# Design review: an antibody Fv against ribosomal protein eS24

The starting design is an antibody Fv that the model cannot place reliably on its target, small ribosomal subunit protein eS24 from Sulfolobus acidocaldarius. All structures and binding outcomes here are computed, not measured.

Target sequence: MSQQIKIKVSDKVEGIVERDIQNNVANRRELYIKLFHIGSGTPSRKELVKAIASTFSTAEDLVVVKKVFTNYGSGISYARVNVYKDKDSLQKLEPQYLIGRDTGQKIKKGGKSAQKQQ

Starting design: VH: QITLKESGPTLVKPTQTLTLTCTFSGFSLSTSGDIDSWIRQPPGKALEWLASIFFFDLKLNNPSLKSRLTVTKDTSKNQVVLTMTNMDPVDTATYYCARDDDDDTPQPRYDIWGQGTLVTVSS VL: DIQMTQSPSSLSTSVGDRVTITCRASQDISDNLAWYQQKPGKAPKLLIYAASNLQSGVASRFSGSGSGTDFTFTISSLQPEDVATYFCQQGYDTPFTFGQGTKLEIK

HC and LC mark the binder's heavy and light chains, each numbered sequentially rather than by an antibody convention.

## Round 1: HC 54 and LC 93

Two mutations, F to L at HC position 54 (CDR-H2) and D to S at LC position 93 (CDR-L3), are together favored by the calculation and give the new running best. A defined pose appears, with HC L54 against target F69 and LC S93 against target T70. Neither mutation can be credited alone.

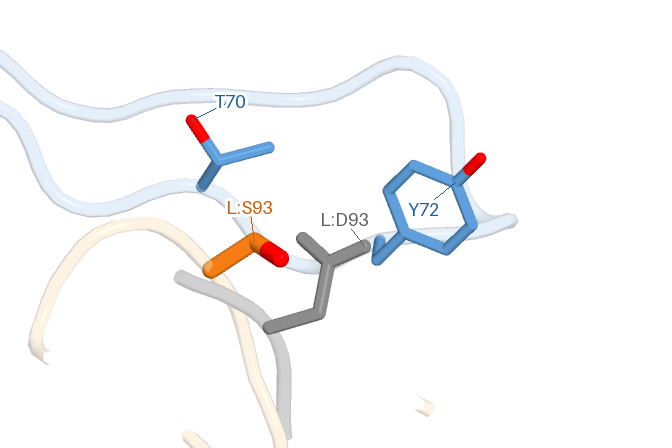
D to S at LC position 93, with the old side chain gray, the new one orange, and target T70 and Y72 blue. Throughout, dashed lines are the polar contacts of just the one model drawn; some don't hold up in repeat predictions, and the text doesn't count them.

## Round 2: HC 55 and LC 30

With F to W at HC position 55 (CDR-H2) and S to D at LC position 30 (CDR-L1), the design is more likely to bind, by the model, and both carry forward. HC W55 keeps the phenylalanine's contacts with target Y32, Y78 and R80, and its larger ring also reaches K67. LC 30 has no lasting partner before or after, which suggests that the tryptophan matters more.

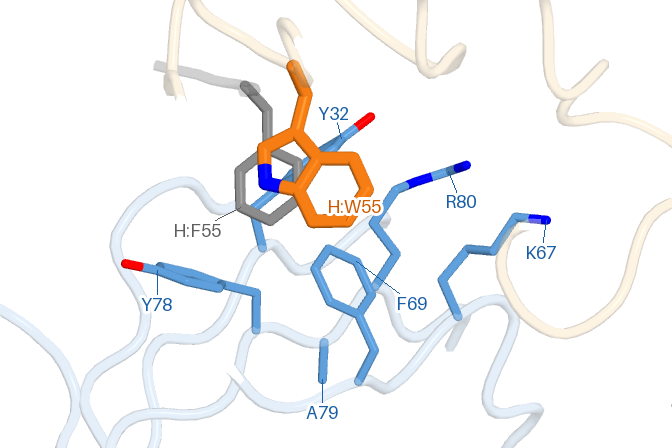
F to W at HC position 55, among target Y32, K67, F69, Y78 and R80.

## Round 3: HC 27 and LC 92

Pairing F to N at HC position 27 (CDR-H1) with Y to L at LC position 92 (CDR-L3) leaves predicted binding about level, so the running best stands. Neither residue at HC 27 engages the target. In a shifted pose, LC L92 loses the tyrosine's contact with target T42 but keeps the backbone hydrogen bond to T70, which needs no aromatic ring.

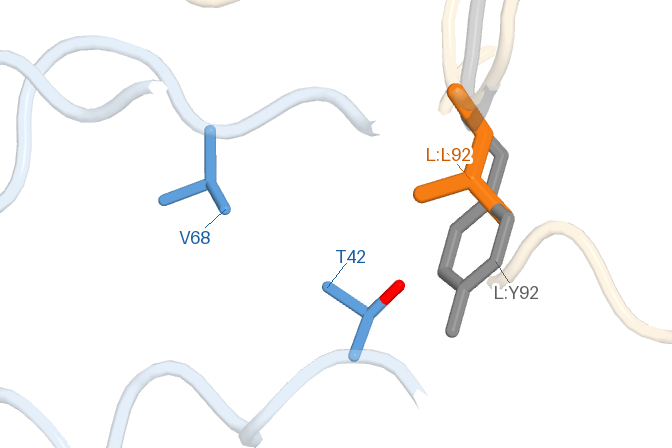
Y to L at LC position 92, with target T42 and V68.

## Round 4: LC 53

The calculation is indifferent to N to M at LC position 53 (CDR-L2), and it is not kept. Methionine still lies against target Y97 and extends to G111. New CDR-H3 contacts elsewhere may be offset by LC T94 letting go of target F69 and Y72.

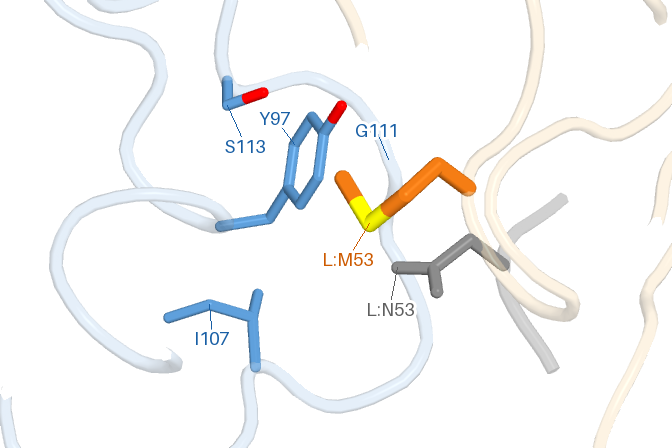
N to M at LC position 53, with target Y97, I107, G111 and S113.

## Round 5: HC 55 and LC 53

W to S at HC position 55, combined with N to M at LC position 53, is strongly disfavored by the calculation and discarded. The binder no longer has a dependable placement. Since the methionine alone is neutral, the likely cause is that a small, polar serine cannot replace tryptophan across target Y32, K67, Y78 and R80.

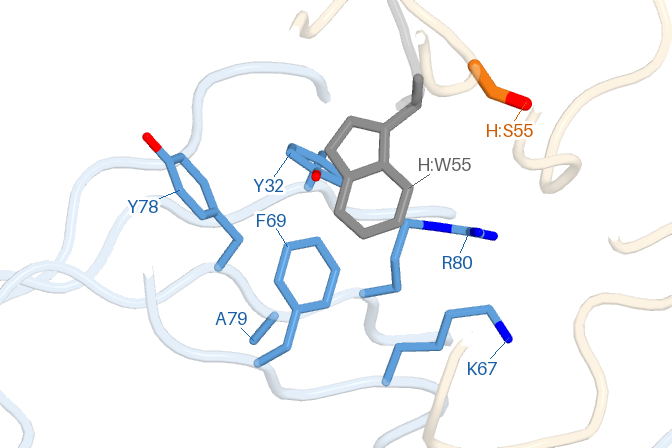
W to S at HC position 55, with target Y32, K67, F69, Y78 and R80.

## Round 6: HC 108

P to I at HC position 108 (CDR-H3) makes binding more likely, by the model, and joins the running best. Both residues rest on target F69, but neighboring HC Q107 now forms a backbone-mediated hydrogen bond with target K67. Removing proline's constraint may let the loop settle while preserving the hydrophobic contact.

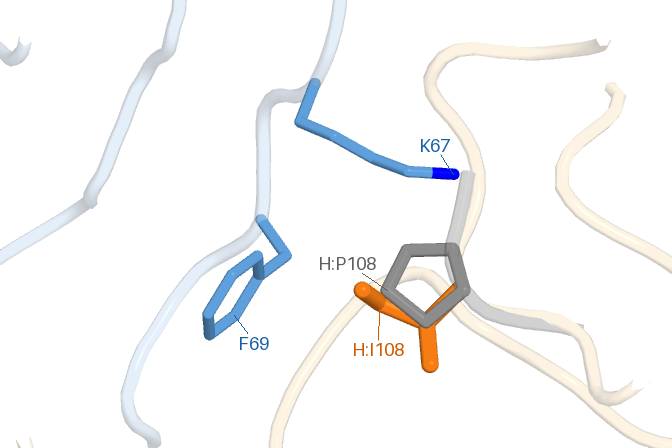
P to I at HC position 108, beside target K67 and F69.

## Round 7: HC 108

I to F at HC position 108 is neither favored nor disfavored, so isoleucine stays. Phenylalanine also meets target F69. Elsewhere, HC T105 gains a hydrogen bond to target Y97 while HC P106 loses one to target V68. The position appears to accept either an aliphatic or an aromatic replacement for proline.

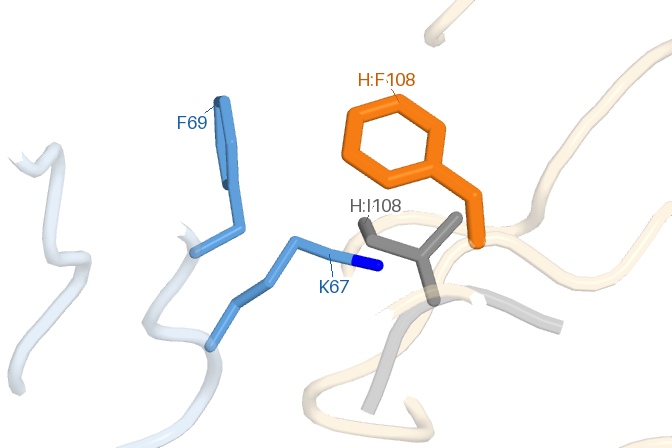
I to F at HC position 108, beside target K67 and F69.

## Round 8: HC 35

After I to V at HC position 35 (CDR-H1), the design is about as likely to bind, by the model, and the running best is unchanged. Isoleucine only grazes target F69, so little seems lost when the shorter valine falls out of reach. A new salt bridge between HC D34 and target R80 brings no evident net benefit.

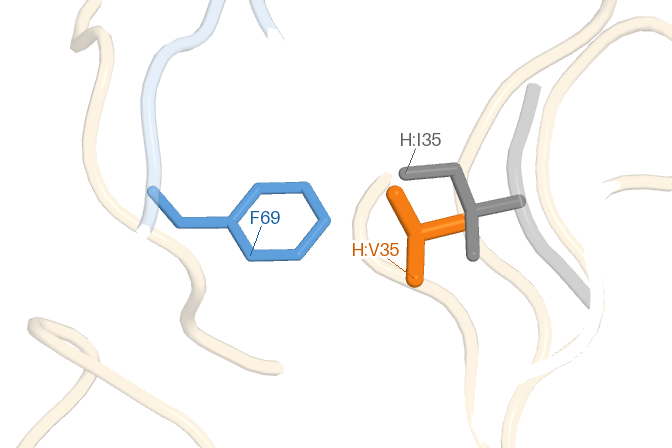
I to V at HC position 35, with target F69.

## Round 9: HC 60

The calculation slightly favors L to Q at HC position 60 (CDR-H2), which carries forward. Glutamine retains leucine's contact with target F69 and adds a hydrogen bond to N71. An amide plausibly suits this border between aromatic and polar surface, although the pose also moves and other contacts change.

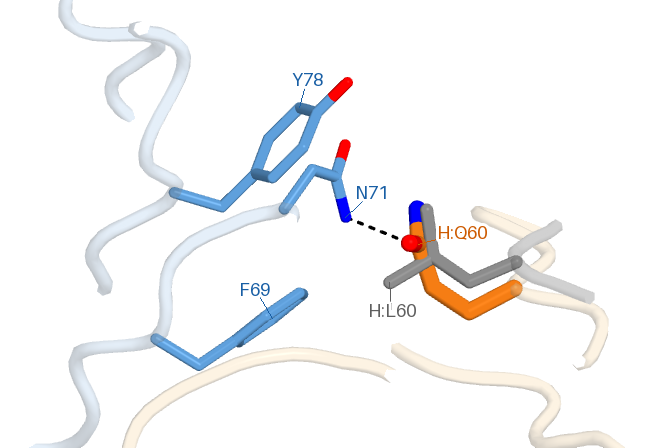
L to Q at HC position 60, with target F69, N71 and Y78.

## Round 10: LC 53 and LC 94

N to M at LC position 53 and T to I at LC position 94 (CDR-L3) make the design less likely to bind, by the model, and neither is kept. LC M53 touches target K109 as well as Y97. LC I94 preserves the contact with target F69 and the backbone bonds to T70 and Y72, but without a hydroxyl it loses the hydrogen bond to N71. That loss is a plausible cause, though the second mutation and a shifted pose leave it uncertain.

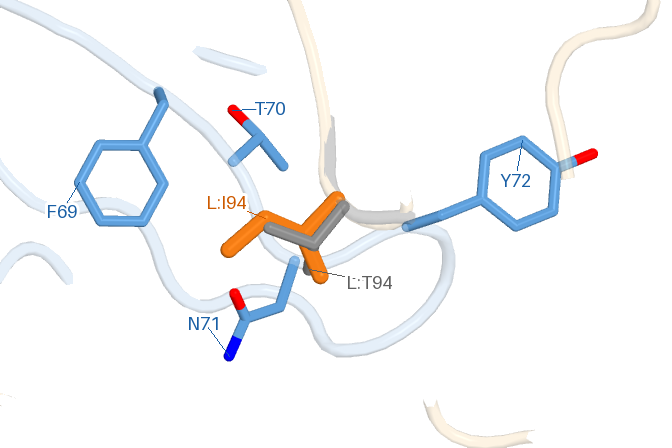
T to I at LC position 94, along target F69, T70, N71 and Y72.

## Round 11: HC 35

I to V at HC position 35, now alongside HC Q60, is slightly favored by the calculation and enters the running best. Isoleucine only brushes target K67, whereas in the adjusted pose HC V35 and HC S52 both meet target F69. HC D34 again pairs with target R80. The contrast with round 8 suggests that this mutation's value depends on its surroundings.

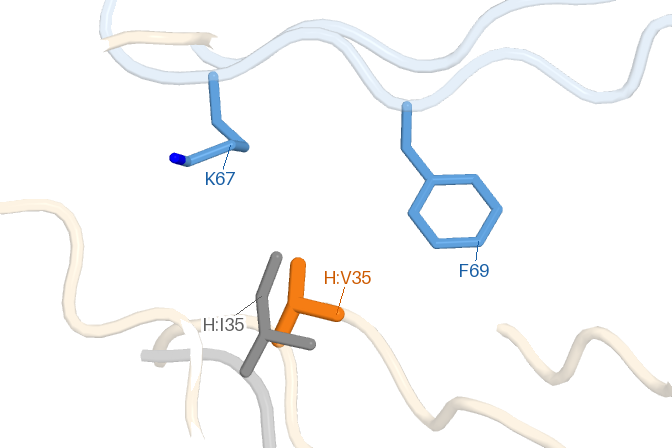
I to V at HC position 35, with target K67 and F69.

## Round 12: HC 106 and LC 31

The calculation disfavors P to V at HC position 106 (CDR-H3) together with D to K at LC position 31 (CDR-L1), and both are dropped. The proline lies against target R45, K67 and L98 and bonds to the V68 backbone, while valine merely touches V68. Reversing the charge at LC 31 removes a salt bridge to target R101. Either loss could explain the result.

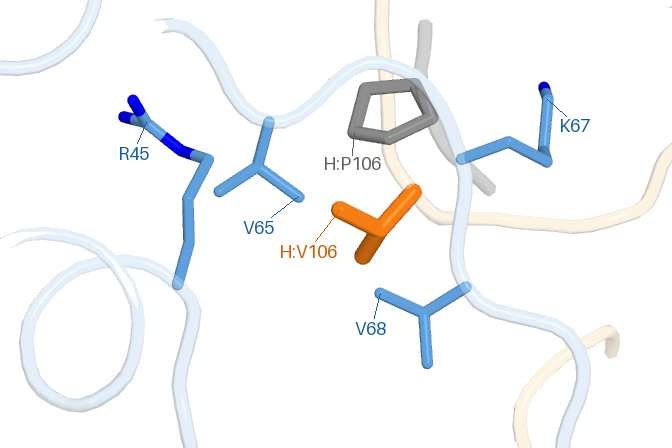
P to V at HC position 106, with the old binder overlaid on the new pose near target R45, V65, K67 and V68.

## Round 13: HC 105 and HC 109

T to S at HC position 105 and R to L at HC position 109, both in CDR-H3, give a new running best that is more likely to bind, by the model. Serine keeps the backbone-mediated bond with target K67 but loses threonine's hydrogen bond to R101. HC R109 puts a positive charge near target K67, while leucine has no persistent contact. Relief of that repulsion may explain the gain, but the mutations are not separated and the pose moves.

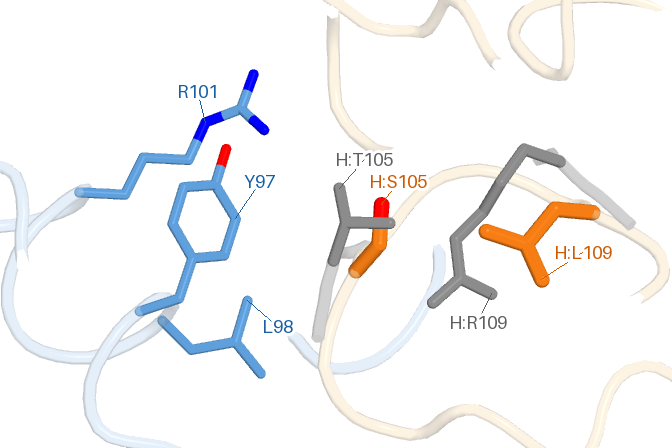
T to S at HC position 105 and R to L at HC position 109, with target Y97, L98 and R101.

## Round 14: HC 55

W to F at HC position 55 is disfavored by the calculation, so tryptophan remains. Phenylalanine touches the same target residues, Y32, K67, F69, Y78 and R80, plus A79, so local contacts do not explain the decline. The cost may be indirect: HC D103 loses its salt bridge to target K66, and LC D30 and D31 lose theirs to target R45.

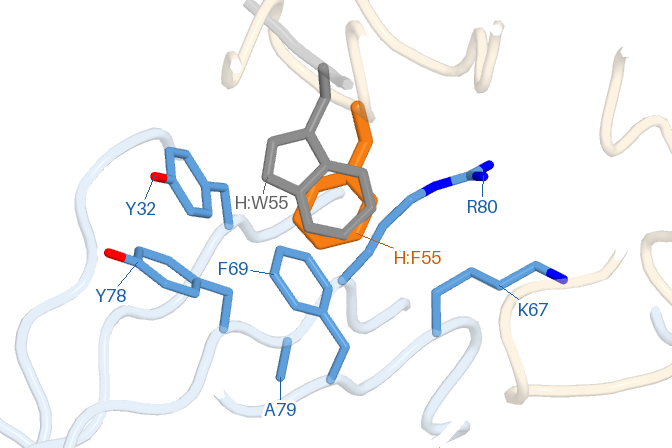
W to F at HC position 55, among target Y32, K67, F69, Y78, A79 and R80.

## Round 15: LC 32 and LC 55

N to D at LC position 32 (CDR-L1) with Q to Y at LC position 55 (CDR-L2) makes little difference to predicted binding, and the pair is left out. LC D32 turns a faint contact with target R45 into a salt bridge, and LC Y55 reaches target K109 where glutamine has no stable partner. Losses may cancel these gains, including the salt bridge from HC D104 to that same lysine.

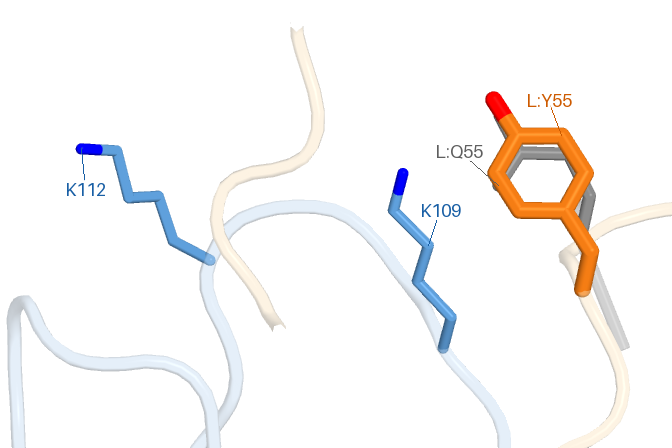
Q to Y at LC position 55, with target K109 and K112.

## The resulting design

The overall best comes from round 13 and is far more likely to bind than the start, by the model, with a confidently predicted interface. It carries HC V35, L54, W55, Q60, S105, I108 and L109, plus LC D30 and S93.

Final design: VH: QITLKESGPTLVKPTQTLTLTCTFSGFSLSTSGDVDSWIRQPPGKALEWLASILWFDLKQNNPSLKSRLTVTKDTSKNQVVLTMTNMDPVDTATYYCARDDDDDSPQILYDIWGQGTLVTVSS VL: DIQMTQSPSSLSTSVGDRVTITCRASQDIDDNLAWYQQKPGKAPKLLIYAASNLQSGVASRFSGSGSGTDFTFTISSLQPEDVATYFCQQGYSTPFTFGQGTKLEIK

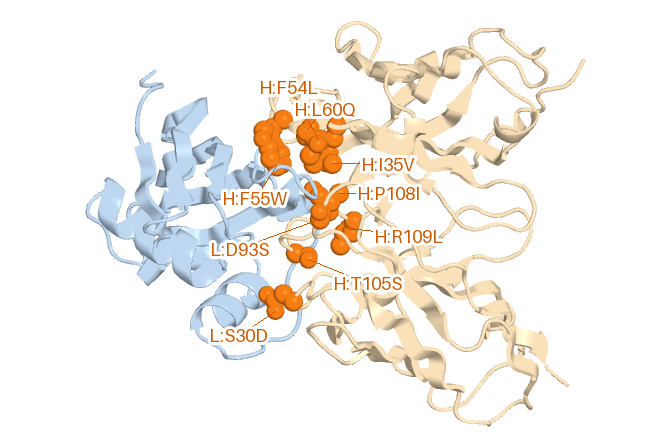
The whole final complex, with the target pale blue, the binder pale orange, and side chains that differ from the start as orange spheres.

## What this target wants

The predictions favor hydrophobic cover over the target's strands. The clearest preference is tryptophan at HC 55, spanning target Y32, K67, F69, Y78 and R80. Target F69 is also met by HC L54, LC F96 and HC 108, where isoleucine and phenylalanine fare alike.

Beside this patch, they favor hydrogen bonding. HC Q60 and LC T94 offer polar side chains to target N71, while HC P106 pairs with the target backbone at V68 and CDR-L3 does so at T70 and Y72.

The target's basic residues are matched by acidic ones in the model. HC D100, D103 and D104 engage target K66, K67, R80 and K109, and LC D30 and D31 engage target R45 and R101. An extra salt bridge, however, does not always improve the prediction.

The calculations argue most directly against shrinking HC 55. With less certainty, because the evidence comes from paired mutations, they also discourage positive charge at HC 109 or LC 31, replacing HC P106, and removing the hydroxyl at LC 94.